Designing a minibinder against a DUF4440 domain-containing protein

The target is a DUF4440 domain-containing protein from Pseudomonadota.

Target sequence: MKRLLPILALSTLFLAGSALADDAQAIRQRLAEWTTAFNTGDKATACDLFSKTLVSDYRGQGEAGYAARCALITRALDDKARRFRYAADIKEVIVSGDLAVVRLTWTLTIEPGGAKSVEPGLDVFAREPDGKWRIIRYMAYEE

Starting binder sequence: EIDLEEIVENAKDGSEITFTVPEEEAPDFDPFDFPSFNLQLDIGDERIKVRIDRKPLDDGNVRITLRIRKEKNPDYD

A model of the two together, with the target as the first chain:
């Protein structure tokens, strides 16, 4: 009995630390996978970051859901005259159970010409039944 | 064809430039078809920030307004 209590307590602390680090890393990996997918033209993977329950607010556009956001991605990747690239600067990841909030800045670069759009924002992630973290809400603006 | 880079490079800091073109001839400034967006261009030692507003008109034209701010590029060296 005494030997089991110390072992269980130590294992619990070790596992709890690993679970928190694993969740934050998984969310960072989802954003990195999206960045690669968008920058290499992988539409399906880029759309998969967003939940089917998405509600997004982008300054100047009003509310938009999954279908509108995926169409926007698709249109950008199908553009024959221009190439778009995103880079993310993740400021913080706050995990609470099956919800997380990410504060970040996306920089869009537009070629040719090198013009940029700097887009601070906040993403709300949920762990969905398939085990993936997906964005269920986001708000972003252009600087 | 309208050259955004040339227009903003030659404009003064704080300029507002408005022009109207047929919608089919409008330069594609808006990467996502938004009514407005903000762009940053680094040209030499200048960082040029441009607010671009598009307003479709009833006659098949679009009015484009550029609001231009210029500052020293902090990354220039």

All structures and effects described here are computed rather than measured, so real binding may differ.

1. What do D33F, N38Y and L41Y do to the starting binder, our first template? Prediction: binding is about the same, and the template stays. In the binder's loop, F33 trades a salt bridge with target R75 for packing against it. On the second strand, Y38 still lies against target E142, and Y41 against target A115. These positions appear to have room for aromatic rings, without net benefit.

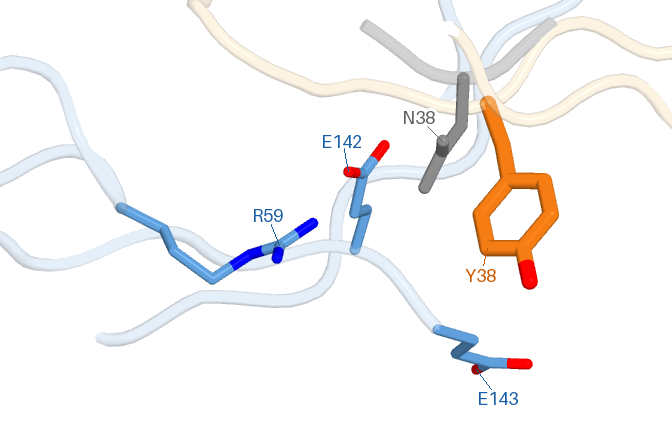
N38Y near target R59, E142 and E143, with the old side chain in gray, the new one in orange and target residues in blue. Here and below, any dashes link polar atoms that lie close in one sampled model; the discussion ignores those that don't recur across predictions.

2. How does the binder fare with D30A, F37Y and L41D? Prediction: binding is weaker, and the mutant cannot be placed reliably. In the template, D30 and F37 only graze the target, while L41 rests on target A115. Putting a charge against that small nonpolar residue is a plausible cost.

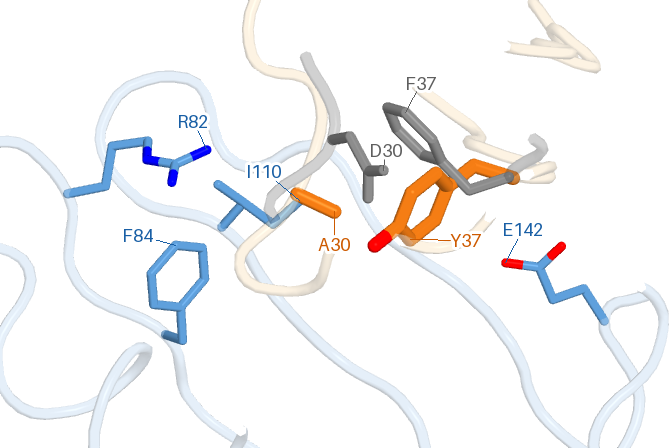
F37Y and D30A, with target R82, F84, I110 and E142.

3. What follows from D33W, N38S and L39Q? Prediction: a large loss, with no dependable binding arrangement. The substitutions remove the acid paired with target R75, shorten the side chain beside target E142 and put a polar amide where leucine meets target A115. Any of these could contribute.

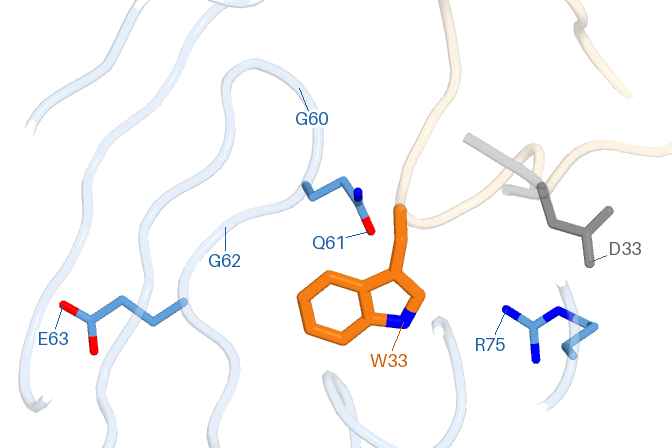
D33W laid onto the template's pose, near target Q61, E63 and R75.

4. Do F29V, F32E and F37I help or hurt? Prediction: binding is much weaker, and the binder's placement is uncertain. Template residues F29 and F37 make only glancing contact, but F32 in the loop sits against target L72 and Y86. A carboxylate is probably a poor partner for those hydrophobic side chains.

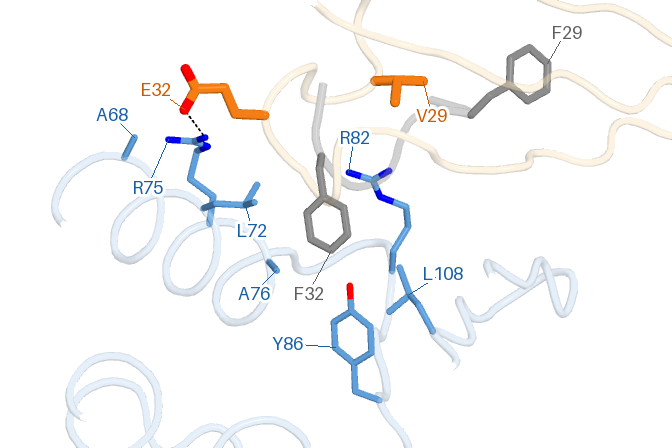
F32E and F29V, with target L72, R82, Y86 and L108.

5. What about F34L, F37M and Q40E? Prediction: essentially no change, so the template is kept. L34 holds on to target Y58 and Q61 but loses L72, and M37 reaches target R59. E40 adds a salt bridge to target K116 while keeping their backbone hydrogen bond. Binder R47 also comes near that lysine, and repulsion may offset some of the benefit.

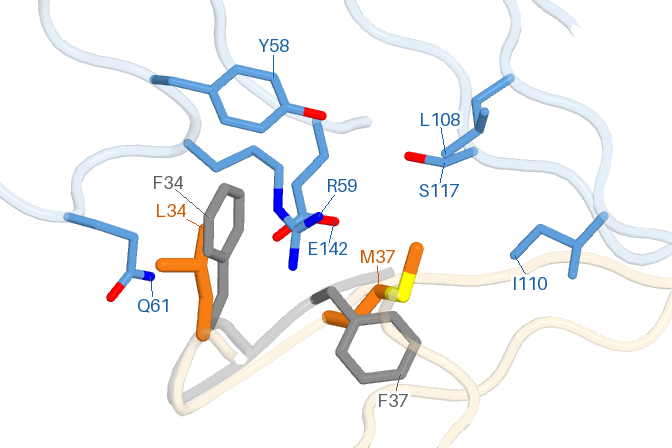
F34L and F37M, with target Y58, R59, Q61 and E142.

6. What happens with E5N in the first helix, S36V in the second strand and R54K in the third? Prediction: a gain, and this mutant becomes the template. None of the new side chains touches the target steadily, so their contacts do not explain it. Elsewhere, binder F32 gains packing with target F38 and I73, and P35 with target Q61, while D28 and N38 lose contacts. The effect may be indirect, perhaps through valine's preference for strands.

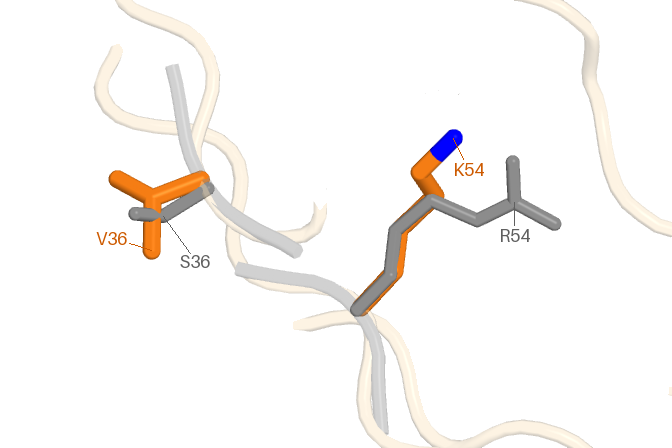
S36V and R54K, with the old binder laid onto the new pose and no target residue close enough to draw.

7. How does this template respond to F37Q, L39A and R51H? Prediction: binding is far weaker, and no reliable complex emerges. In the template, F37 now lies against target L108 and S117, and L39 against target A115 and K116, whereas R51 has no steady partner. Stripping hydrophobic bulk from the second strand is the likely cost.

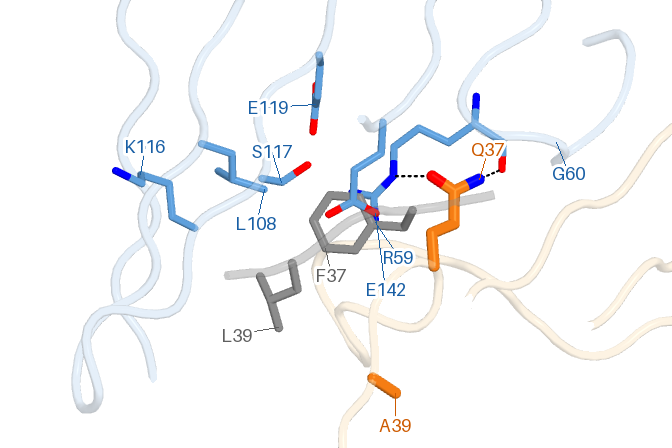
F37Q and L39A, with target L108, K116 and S117.

8. Where do F32I, F37E and L39F lead? Prediction: to a large loss, with the binding mode unresolved. The template's F32 nestles among target W34, F38, R69, I73 and Y86, a site that branched isoleucine may fill poorly. A charge near target L108 and a bulkier ring at target A115 could add to the penalty.

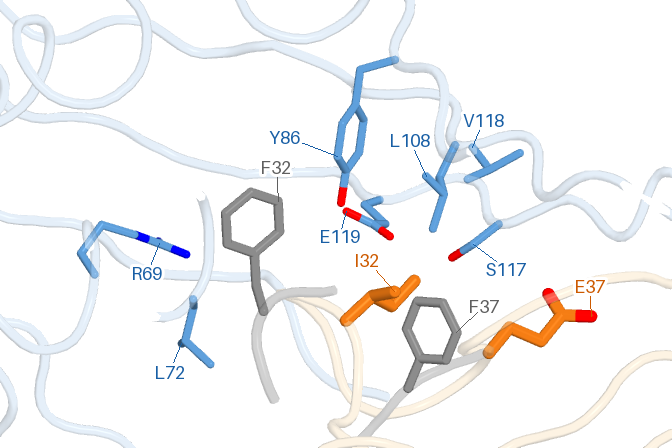
F32I and F37E laid onto the template's pose, near target R69, Y86, L108 and E119.

9. What is the effect of E1M, Q40T and I43R? Prediction: binding is stronger, and all three substitutions enter the template. On the second strand, R43 hydrogen-bonds to the backbone of target G113, where isoleucine had no lasting contact. T40 keeps the backbone pairing with target K116, and M1 has no steady partner. Binder N5 also bonds to the backbone of target P112, so a better hold on this stretch may underlie the gain.

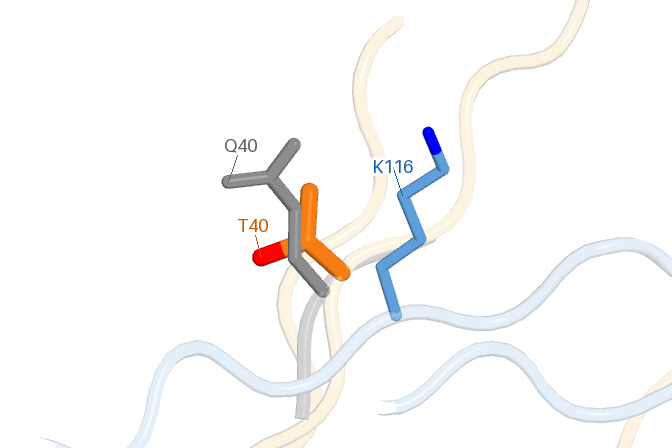
Q40T beside target K116.

10. What comes of I17L, F34V and F37M? Prediction: a gain, making this mutant the template. V34 touches target Y58 and Q61, where phenylalanine touched Y58 and A140. M37 only brushes target L108 and S117, which F37 leaned on, and L17 in the first strand makes no steady contact. The smaller side chains may let their neighbors settle, since binder P31 gains a backbone hydrogen bond to target R75, P35 meets target G60 and N38 bonds to target E142.

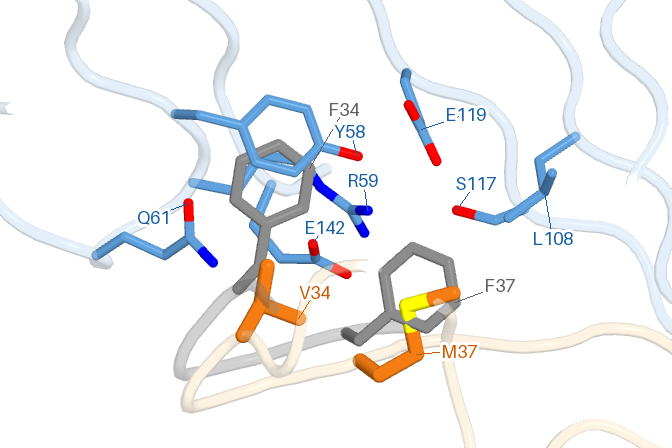
F34V and F37M, with target Y58, Q61, L108 and S117.

11. Do D3T, E16I and L41I make a difference? Prediction: a large loss, leaving no trustworthy pose. Of the replaced residues, only L41 steadily touches the target, at A115. Isoleucine might fit badly there, or the other substitutions might disturb the binder's fold, but the contacts do not explain so large an effect.

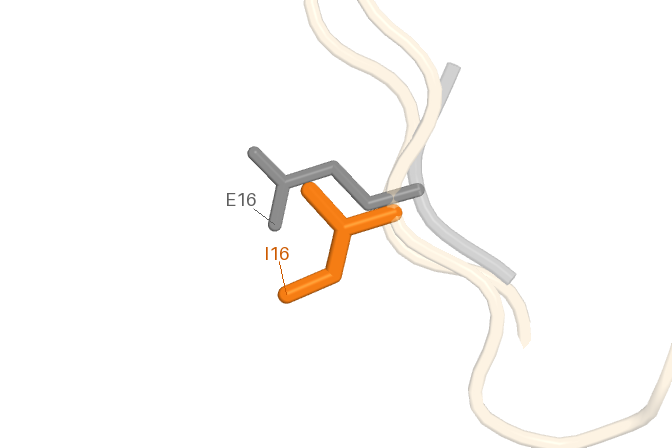
E16I laid onto the template's pose, with no target residue near enough to draw.

12. How do P31T, F32D and L39F play out? Prediction: binding is much weaker, and the complex is poorly defined. In the template, P31 rests against target A76, F84 and L108, and F32 against target Y58, L72 and Y86. Polar replacements probably suit this hydrophobic surface badly, while F39 may crowd target A115 and S117.

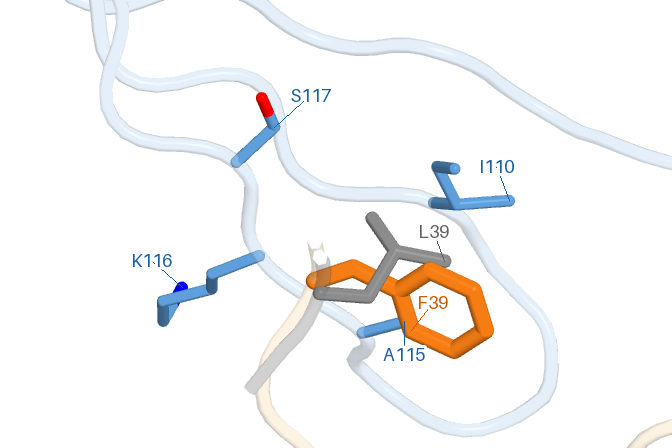
L39F laid onto the template's pose, near target I110, A115 and S117.

13. What if the substitutions are D28L, F32M and L39R? Prediction: the loss is large. L28 preserves the backbone hydrogen bond to target R82. M32 keeps target L72 but gives up Y58, Y86 and the backbone bond to Q61. R39 leaves target A115 for I110 and a hydrogen bond to S117, which apparently cannot make up for the lost packing.

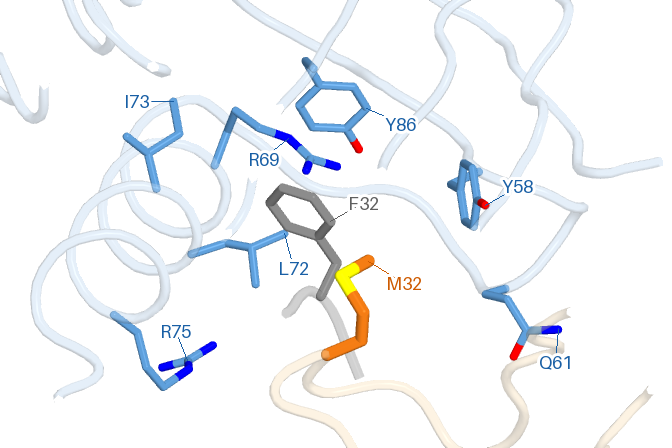
F32M among target Y58, Q61, L72 and Y86.

14. How does a mutant with F32Y, N38Y and L39H compare? Prediction: it binds far more weakly. Y32 hydrogen-bonds to target Y86 and E119 but loses L72 and the backbone bond to Q61, suggesting that the hydroxyl draws the ring out of place. Y38 loses the side-chain hydrogen bond to target E142, and H39 keeps target A115 but not S117. New hydrogen bonds need not improve an interface.

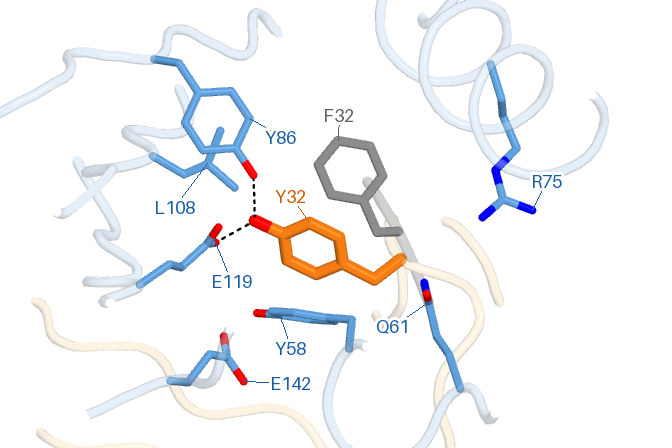
F32Y with target Y58, Y86, L108 and E119.

15. What do the loop substitutions P27S, F29L and V34I bring? Prediction: weaker binding. S27 skims target R75 and L29 gains a backbone hydrogen bond to target R82, while I34 keeps target Y58 but exchanges Q61 for R59. These modest shifts offer no clear cause for the loss.

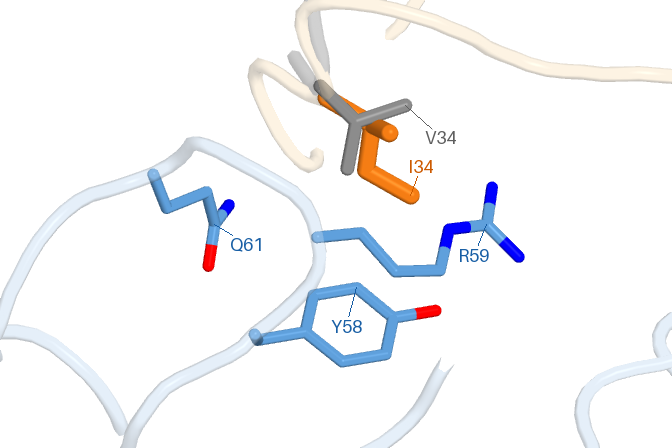
V34I beside target Y58, R59 and Q61.

16. Which way do E16I, F32M and V36T move the design? Prediction: toward weaker binding. Binder positions 16 and 36 have little or no target contact before or after. M32 retains target Y58 and the backbone bond to Q61, but trades L72 and Y86 for F38. A flexible chain may fill this site less well than a flat ring.

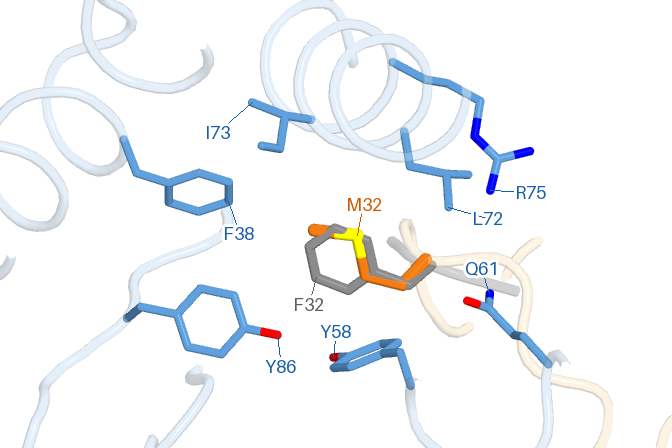
F32M with target F38, Y58, Q61, L72 and Y86.

17. What results from F32Q, P35T and M37T? Prediction: a large loss. Q32 hydrogen-bonds to target R69 but lets go of L72, Y86 and Q61. T35 lacks proline's close fit against target G60 and Q61, and T37 remains peripheral. Binder D30 also ends up near target E119 and E142, so repulsion may compound the poorer packing.

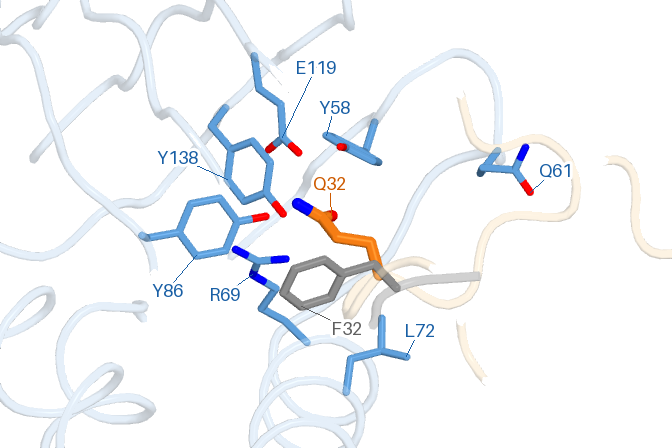
F32Q among target Y58, R69, L72 and Y86.

18. How is binding affected by N5D, F32M and D53E? Prediction: it is weaker. D5 loses the hydrogen bond to the backbone of target P112, probably because aspartate lacks asparagine's donor group. M32 reaches target L108 but loses L72 and Y86, and E53 has no steady partner. Either of the first two substitutions could be responsible.

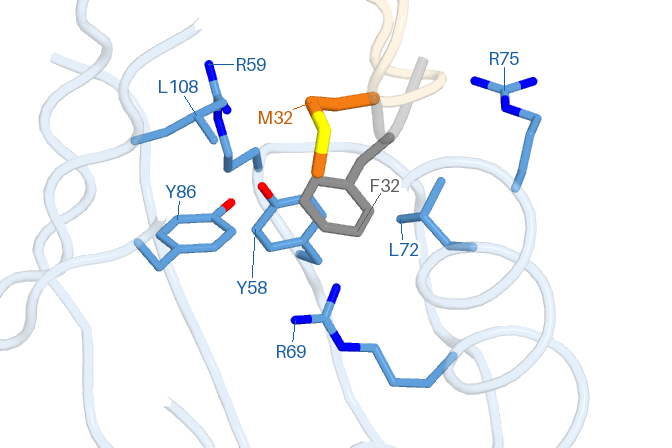
F32M with target Y58, L72, Y86 and L108.

19. What do F32K, P35K and L39F do together? Prediction: binding is much weaker, with no credible placement. Lysines replace both the ring lying against target Y58, L72 and Y86 and the proline against target G60 and Q61. Positive charge probably suits this hydrophobic, arginine-bordered patch poorly, and F39 may also disturb the contact with target A115.

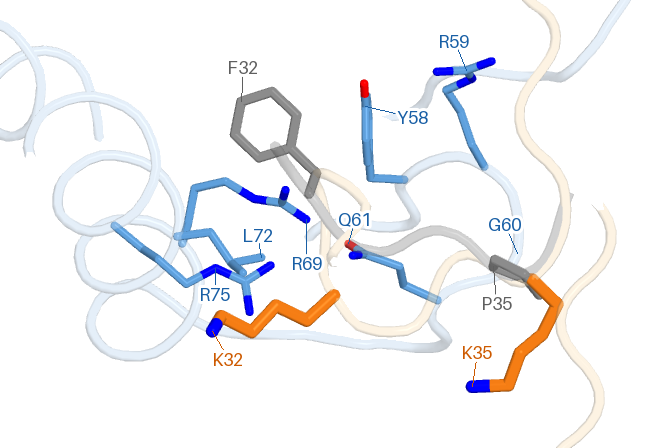
F32K and P35K laid onto the template's pose, near target Y58, Q61, R69, L72 and R75.

The best design overall is mutant 10, which carries E1M, E5N, I17L, F34V, S36V, F37M, Q40T, I43R and R54K. Its predicted binding is much stronger than that of the starting binder, and its interface is modelled with confidence.

Final binder sequence: MIDLNEIVENAKDGSELTFTVPEEEAPDFDPFDVPVMNLTLDRGDERIKVRIDKKPLDDGNVRITLRIRKEKNPDYD

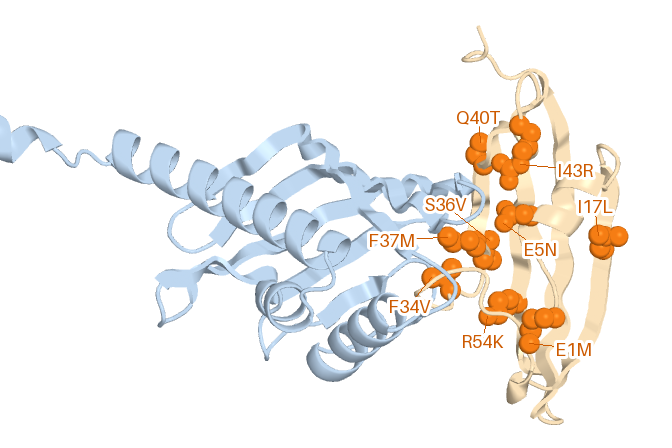
The final complex, with the target in pale blue, the binder in pale orange and side chains that differ from the start as orange spheres.

The predictions favor a binder whose loop covers the target's hydrophobic patch. Binder P31 meets target A76, F84 and L108, and F32 meets target Y58, L72 and Y86. Phenylalanine looks best at 32: every mutant replacing it shows a predicted loss, although each also carries other substitutions. Beside it, a hydrophobic residue at 34, valine in the best design, and proline at 35 cover target Y58, G60 and Q61.

They also favor a strand running along target A115 to S117, with leucines at binder positions 39 and 41. Position 40 pairs with target K116 through its backbone and accepts glutamine, glutamate or threonine. Around this core, hydrogen-bond donors appear useful: binder N5 and R43 reach the backbone of target P112 and G113, and binder N38 reaches target E142.

The substitutions to avoid, on these predictions, are charged or polar residues at binder positions 31, 32, 35 and 37, any of the tested replacements for L39, and aspartate or isoleucine at 41, where tyrosine seems tolerated. Because no substitution is tested alone, these preferences are inferences, best supported at F32 and L39.